Target, a MoaD/ThiS family protein from Caldinitratiruptor microaerophilus: MVIRLHGDLARAAGEHTARLSLESPLTVREVVTVLRGLYPGLGVGLDGRAGRVVVLRNRLPCLLDDPVTDGDLLDLIPEEP

Starting nanobody (VHH): QVQLVESGGGLVQAGGSLRLSCAASGFTSRILYMAWYRQAPGKEREWVAAILFRVRQTKYADSVKGRFTISRDNAKNTVYLQMNSLKPEDTAVYYCYVQSRDDYWGQGTQVTVSA

The site comprised a target helix running through Glu30, Thr33, Val34, Gly37 and Leu38, and the neighbouring strand and loop from Arg19 to Leu26. The nanobody's CDR1 lay against the helix, while CDR2 spanned helix, strand and loop. Residues are numbered sequentially along each chain, without an antibody numbering scheme.

All structures and changes in binding were computed, and none was measured experimentally. Every substitution was in the binder, and each variant was compared with the baseline, the best design up to that point.

## Variant 1: Y33M, Q57F

Tyr33 in CDR1 rested on target Thr33, Val34 and Gly37. Gln57 in CDR2 touched target Leu38 and hydrogen-bonded to the backbone of Arg19. Replacing both was predicted to destabilize the complex severely. No reliable pose emerged, so the cost could not be traced to either substitution.

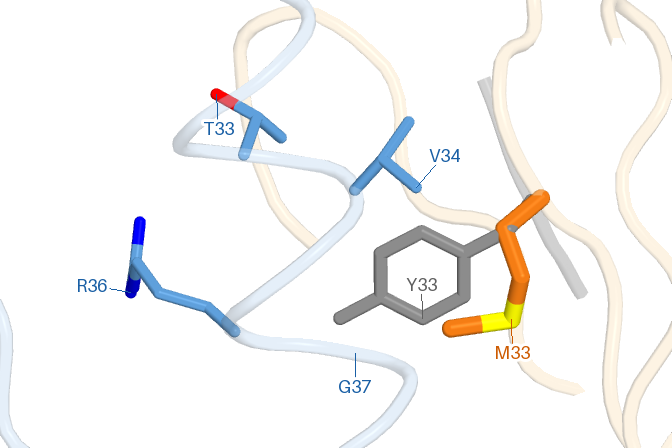
Y33M beside target Thr33, Val34 and Gly37, with the old side chain gray, the new one orange and target residues blue. Here and below, any dashes link polar atoms that lie close in one sampled model; the text follows the consensus of the predictions, so the two can differ.

## Variant 2: R30K, Y33T

Arg30 in CDR1 formed a salt bridge with target Glu30, and Tyr33 covered the helix. The pair of substitutions was predicted to be strongly destabilizing, and the binding mode became uncertain. Lysine keeps the charge but has fewer hydrogen-bond donors, while threonine is far smaller than tyrosine; either could have mattered.

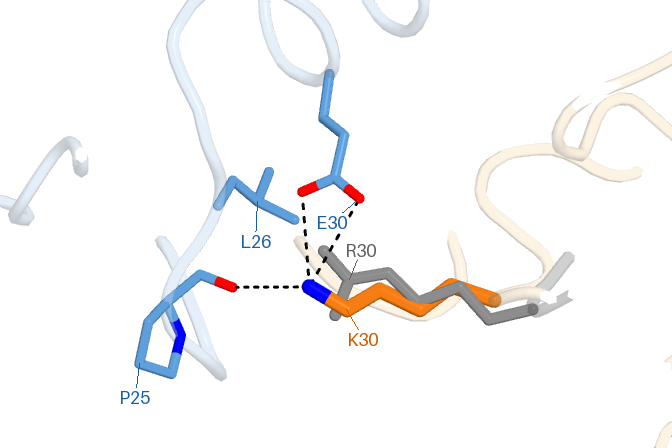
R30K near target Pro25, Leu26 and Glu30.

## Variant 3: K59M

Lys59 in CDR2 lay against target Leu38 and Tyr39. Methionine here was predicted to destabilize the complex greatly, leaving no trustworthy pose. The two side chains have similar reach, which suggested that lysine's charged tip mattered at the end of the helix, where backbone carbonyls are exposed.

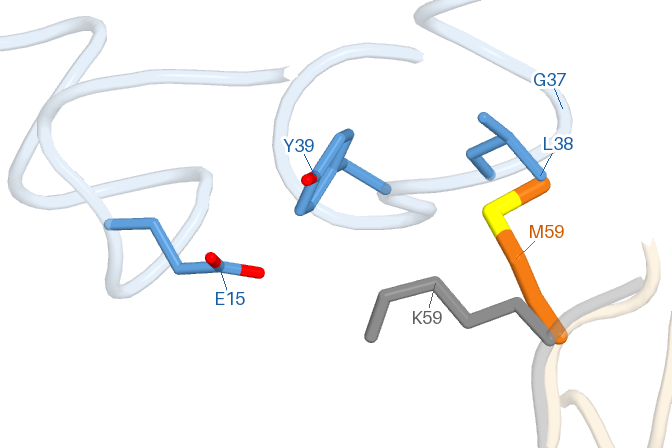
K59M, overlaid on the baseline pose, near target Gly37, Leu38 and Tyr39.

## Variant 4: Y33L, L52Y

Leu52 in CDR2 sat on target Val34 and Leu38, beside Tyr33's patch of helix. A large destabilization was predicted, and the nanobody could not be placed with confidence. Tyrosine at 52 may have brought a hydroxyl onto a nonpolar surface, but its effect was inseparable from that of Y33L.

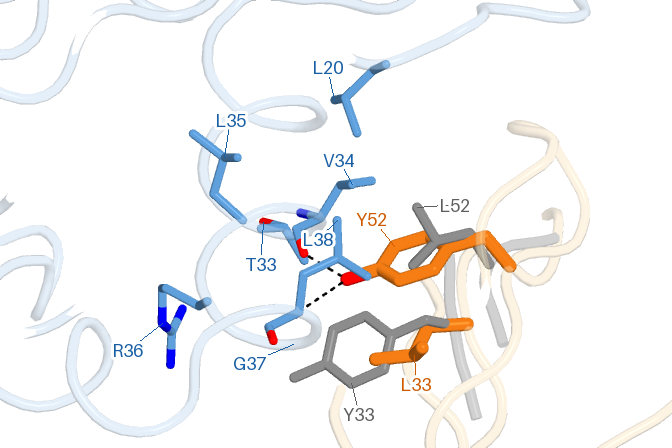
L52Y and Y33L with target Thr33, Val34, Gly37 and Leu38.

## Variant 5: L32Q

Leu32 in CDR1 leaned on target Glu30 and Thr33. On its own, glutamine was predicted to destabilize the complex sharply, and the pose was unresolved. A polar amide was probably a poor substitute for leucine's compact, nonpolar fit against the helix.

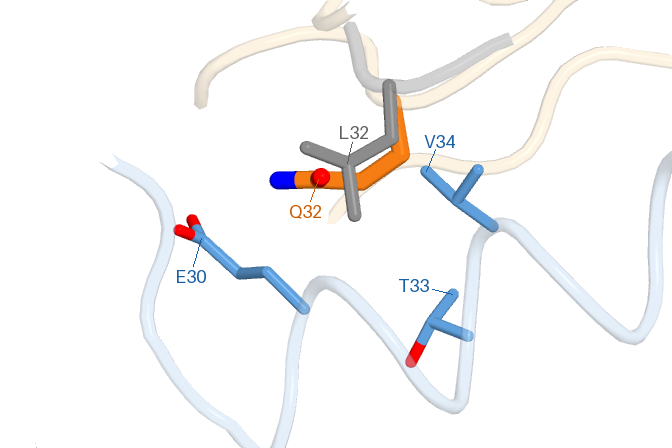
L32Q, superimposed on the baseline pose, with target Glu30, Thr33 and Val34.

## Variant 6: R54H

Arg54 in CDR2 made a backbone-to-backbone hydrogen bond with target Glu23, hydrogen-bonded to Ser24 and touched Leu26. Histidine was predicted to stabilize the complex, and this variant became the baseline. His54 kept all these interactions, so the contacts did not explain the gain, though they suggested that arginine's length and charge were dispensable.

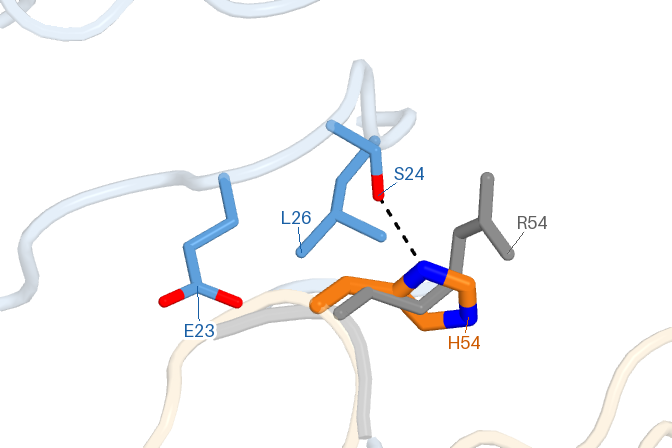
R54H against target Glu23, Ser24 and Leu26.

## Variant 7: H54Y, Q57Y

His54 held the target loop at Glu23, Ser24 and Leu26, while Gln57 now only grazed target Arg19 and Leu20. With tyrosine at both positions, the complex was predicted to be less stable. Tyr54 kept the backbone bond but lost Ser24 and Leu26, and Tyr57 reached Leu38. Other contacts shifted: binder Arg72 gained a salt bridge to target Glu23, while binder Lys59 left Leu38. The bulky rings may have displaced the nanobody.

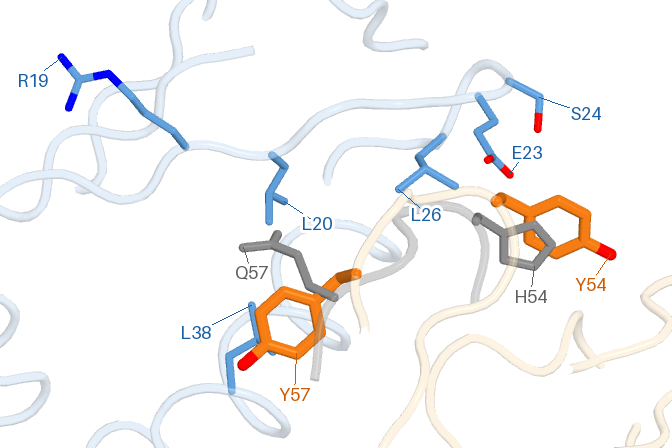
H54Y and Q57Y with target Arg19, Leu20, Glu23, Ser24, Leu26 and Leu38.

## Variant 8: L32E, Y33H, H54Q

Leu32 and Tyr33 contacted the target helix, and His54 the loop. Together, these substitutions were predicted to destabilize the complex heavily, with no dependable pose. L32E was a plausible contributor, since it would put a negative charge beside target Glu30, and a polar residue here had already fared badly.

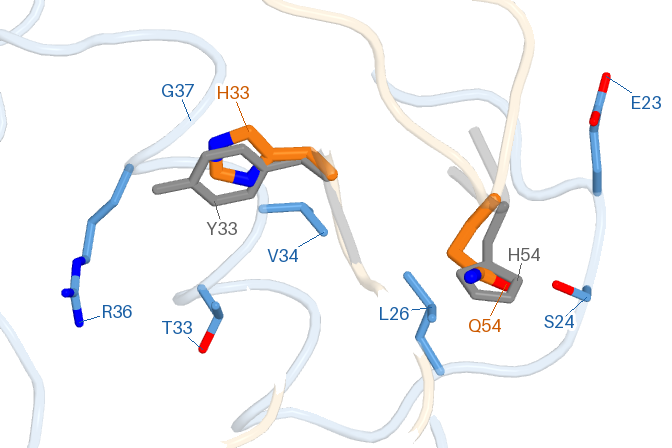
H54Q and Y33H, placed on the baseline pose, near target Glu23, Ser24, Leu26, Thr33 and Gly37.

## Variant 9: L52F, Q57I

Leu52 touched target Val34 and Leu38, whereas Gln57 only brushed Arg19 and Leu20. The prediction was a more stable complex, and both substitutions were carried forward. Phe52 extended its coverage to Gly37, Ile57 settled on Leu38, and binder Lys59 gained a hydrogen bond to the Leu38 backbone. Binder Tyr33 and Trp47 lost target Thr33 and Pro40, respectively. Better nonpolar packing around the helix end was the likely benefit, though neither substitution was tested alone.

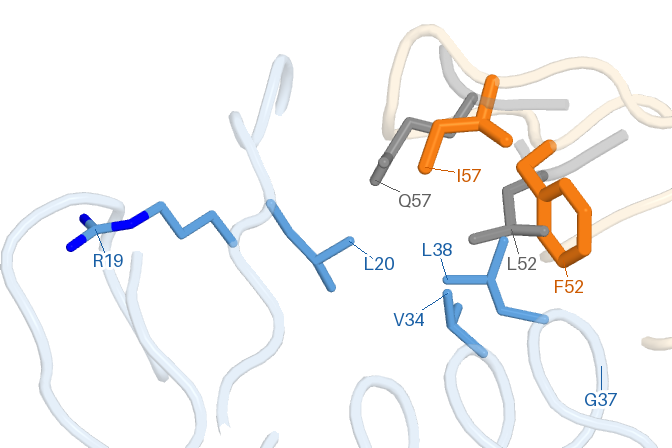
L52F and Q57I around target Leu20, Val34, Gly37 and Leu38.

## Variant 10: L32F, R56S

Leu32 lay on target Glu30 and Thr33, and Arg56 in CDR2 packed against target Glu23 in a salt bridge. This combination was predicted to destabilize the complex. Phe32 kept leucine's partners, while Ser56 made only a hydrogen bond to Glu23. Losing the charge pair may have contributed.

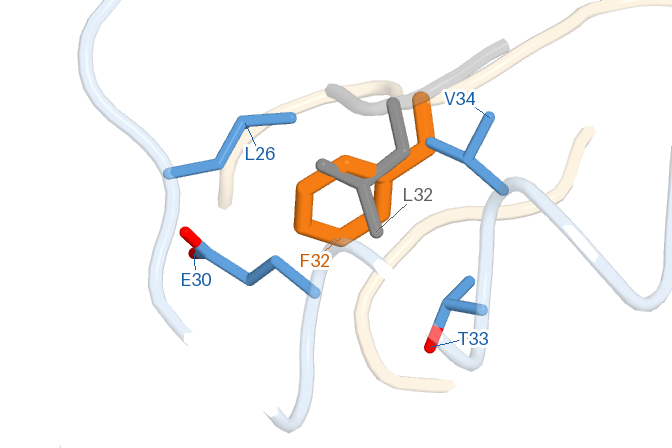
L32F near target Leu26, Glu30, Thr33 and Val34.

## Variant 11: L32F

Here only Leu32, the neighbour of target Glu30 and Thr33, was replaced. Destabilization was again predicted, so the previous result could not be assigned simply to R56S. Phe32 touched the same residues, and binder His54 added packing on target Ser24. The contacts showed no clear cause, although a rigid ring may have fitted the helix less well.

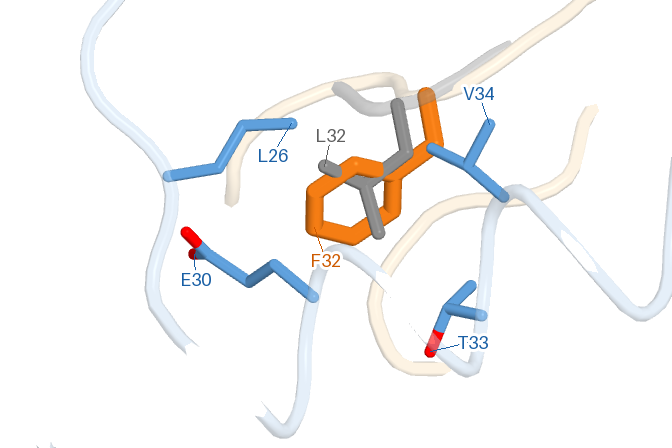
L32F as a single substitution, with target Leu26, Glu30, Thr33 and Val34.

## Variant 12: Y33R, S100Y

Tyr33 now rested only on target Gly37, and Ser100 in CDR3 skimmed target Thr33. The variant was predicted to destabilize the complex substantially. Arg33 scarcely reached Gly37, and Tyr100 found no lasting partner. Binder Val55 also lost target Leu20, and binder Gln99 lost Thr33, suggesting that the interface had loosened beyond the substituted positions.

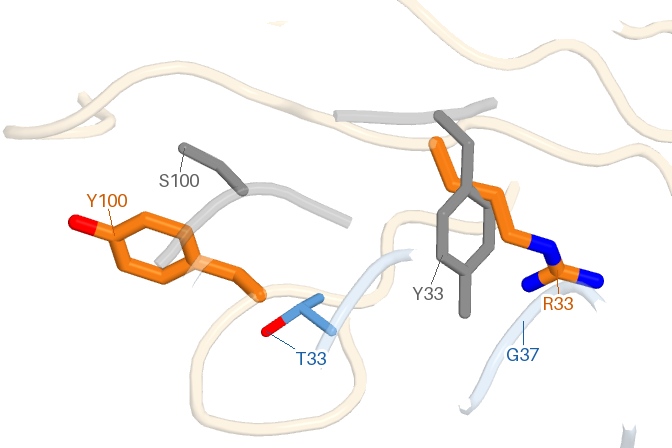
Y33R and S100Y near target Thr33 and Gly37.

## Variant 13: F53P

Phe53 in CDR2 made only glancing contact with target Glu23. Proline left the predicted stability essentially unchanged, and the baseline stood. Pro53 was just as peripheral, and binder Phe52 lost target Val34. The ring at 53 apparently contributed little.

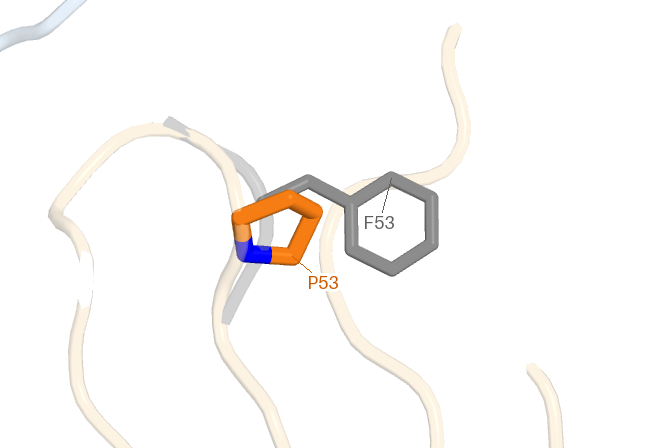
F53P, with no target residue close enough to be drawn.

## Variant 14: F53P, H54P, S100A

Phe53 and Ser100 were marginal to the interface, while His54 engaged target Glu23, Ser24 and Leu26. The substitutions were predicted neither to stabilize nor to destabilize the complex appreciably, and were not kept. Pro54 lost the Ser24 hydrogen bond but retained Leu26 and the backbone bond to Glu23, which proline can accept through its carbonyl. Ala100 had no steady partner. Binder Leu32 and Val55 took over target Val34 from Phe52, perhaps offsetting the loss.

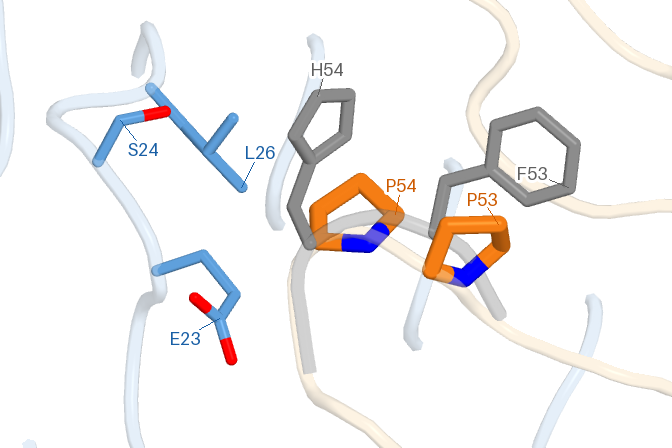
H54P and F53P beside target Glu23, Ser24 and Leu26.

## Variant 15: Y33W, F52I, V55I

Tyr33 touched target Gly37, Phe52 covered Val34, Gly37 and Leu38, and Val55 in CDR2 sat on Leu20. A marked destabilization of the complex was predicted. Yet Trp33 added target Arg36 and a hydrogen bond to the Thr33 backbone, Ile52 kept its predecessor's partners, and Ile55 added Leu22. These contacts did not account for the result.

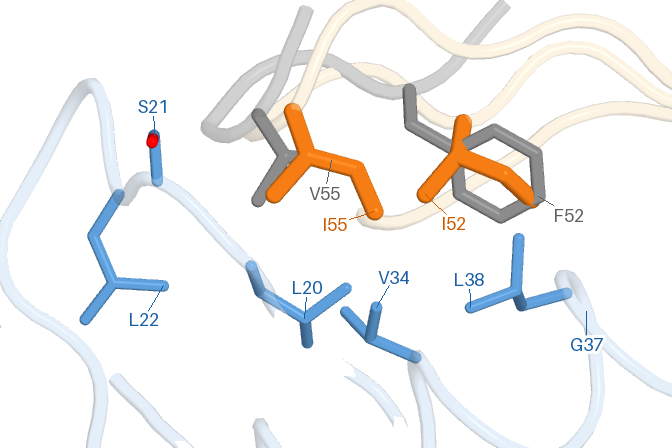
F52I and V55I with target Leu20, Leu22, Val34, Gly37 and Leu38.

## Variant 16: R30L, I57F

Arg30 paired with target Glu30 and hydrogen-bonded to the Pro25 backbone, while Ile57 packed against Leu38. Stability was predicted to fall. Leu30 only brushed Pro25, Leu26 and Glu30, whereas Phe57 stayed on Leu38. The loss of arginine's polar interactions was the likelier cause, although it was not isolated.

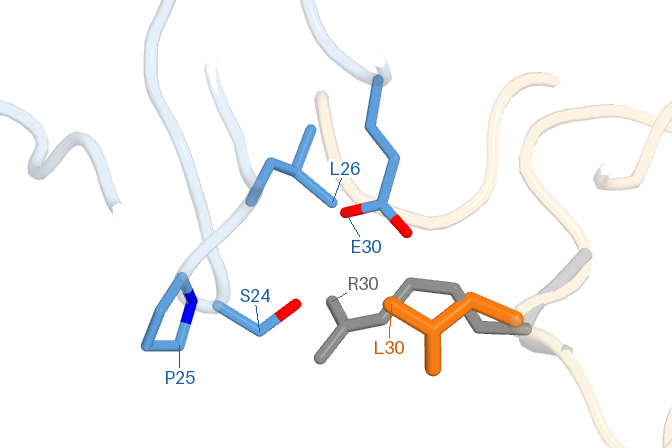
R30L near target Pro25, Leu26 and Glu30.

## Variant 17: Y33E, F53P, H54P

Tyr33 lay on target Gly37, Phe53 grazed Glu23, and His54 bound the Glu23–Leu26 loop. This set was predicted to stabilize the complex and became the baseline. Binder Glu33 hardly touched Gly37, Pro53 had no steady contact, and Pro54 kept Glu23 and Leu26. Target Val34 again passed from Phe52 to Leu32 and Val55, and binder Arg101 approached the like-charged target Arg29.

The prolines may have stiffened CDR2, but they had brought no gain in variant 14. That pointed toward Y33E, although variant 14 also carried S100A and the contacts offered no clear explanation.

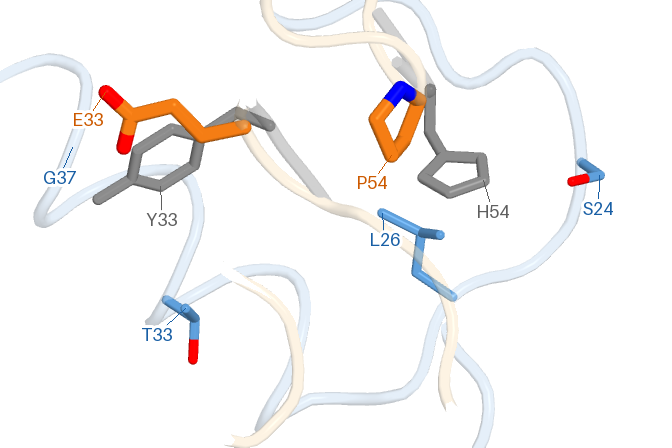
H54P and Y33E with target Ser24, Leu26, Thr33 and Gly37.

## The resulting design

Variant 17 was the best overall, carrying Y33E, L52F, F53P, R54P and Q57I. Its complex was predicted to be far more stable than the starting one, with a confidently modelled interface.

Final sequence: QVQLVESGGGLVQAGGSLRLSCAASGFTSRILEMAWYRQAPGKEREWVAAIFPPVRITKYADSVKGRFTISRDNAKNTVYLQMNSLKPEDTAVYYCYVQSRDDYWGQGTQVTVSA

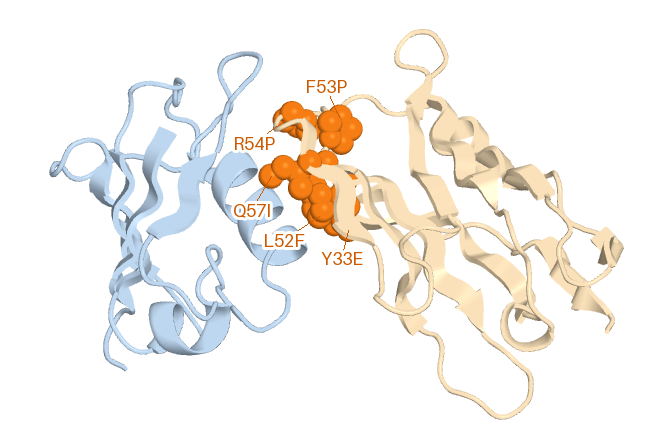
The whole final complex, with the target pale blue, the binder pale orange and side chains differing from the start as orange spheres.

The predictions favored nonpolar coverage of the target's helix and strand: binder Leu32 on Glu30, Thr33 and Val34, Phe52 on Gly37 and Leu38, Ile57 on Leu38, and Val55 on Leu20 and Val34. Polar contacts framed this patch, with binder Arg30 and Arg56 pairing with target Glu30 and Glu23, Lys59 bonding to the Leu38 backbone, and Gln99 resting on Thr33. Position 54 bonded to Glu23 through its backbone and suited a compact ring, histidine or proline, against Leu26. Position 53 needed no large side chain.

The clearest substitutions to avoid were glutamine or phenylalanine at 32 and methionine at 59. Replacing Arg30 or Arg56, or putting an aromatic residue at 57, was also disfavored, though only in combinations. At 33, glutamate was the only replacement found in an improved design, despite making little contact. Adding contacts did not by itself ensure better predicted binding.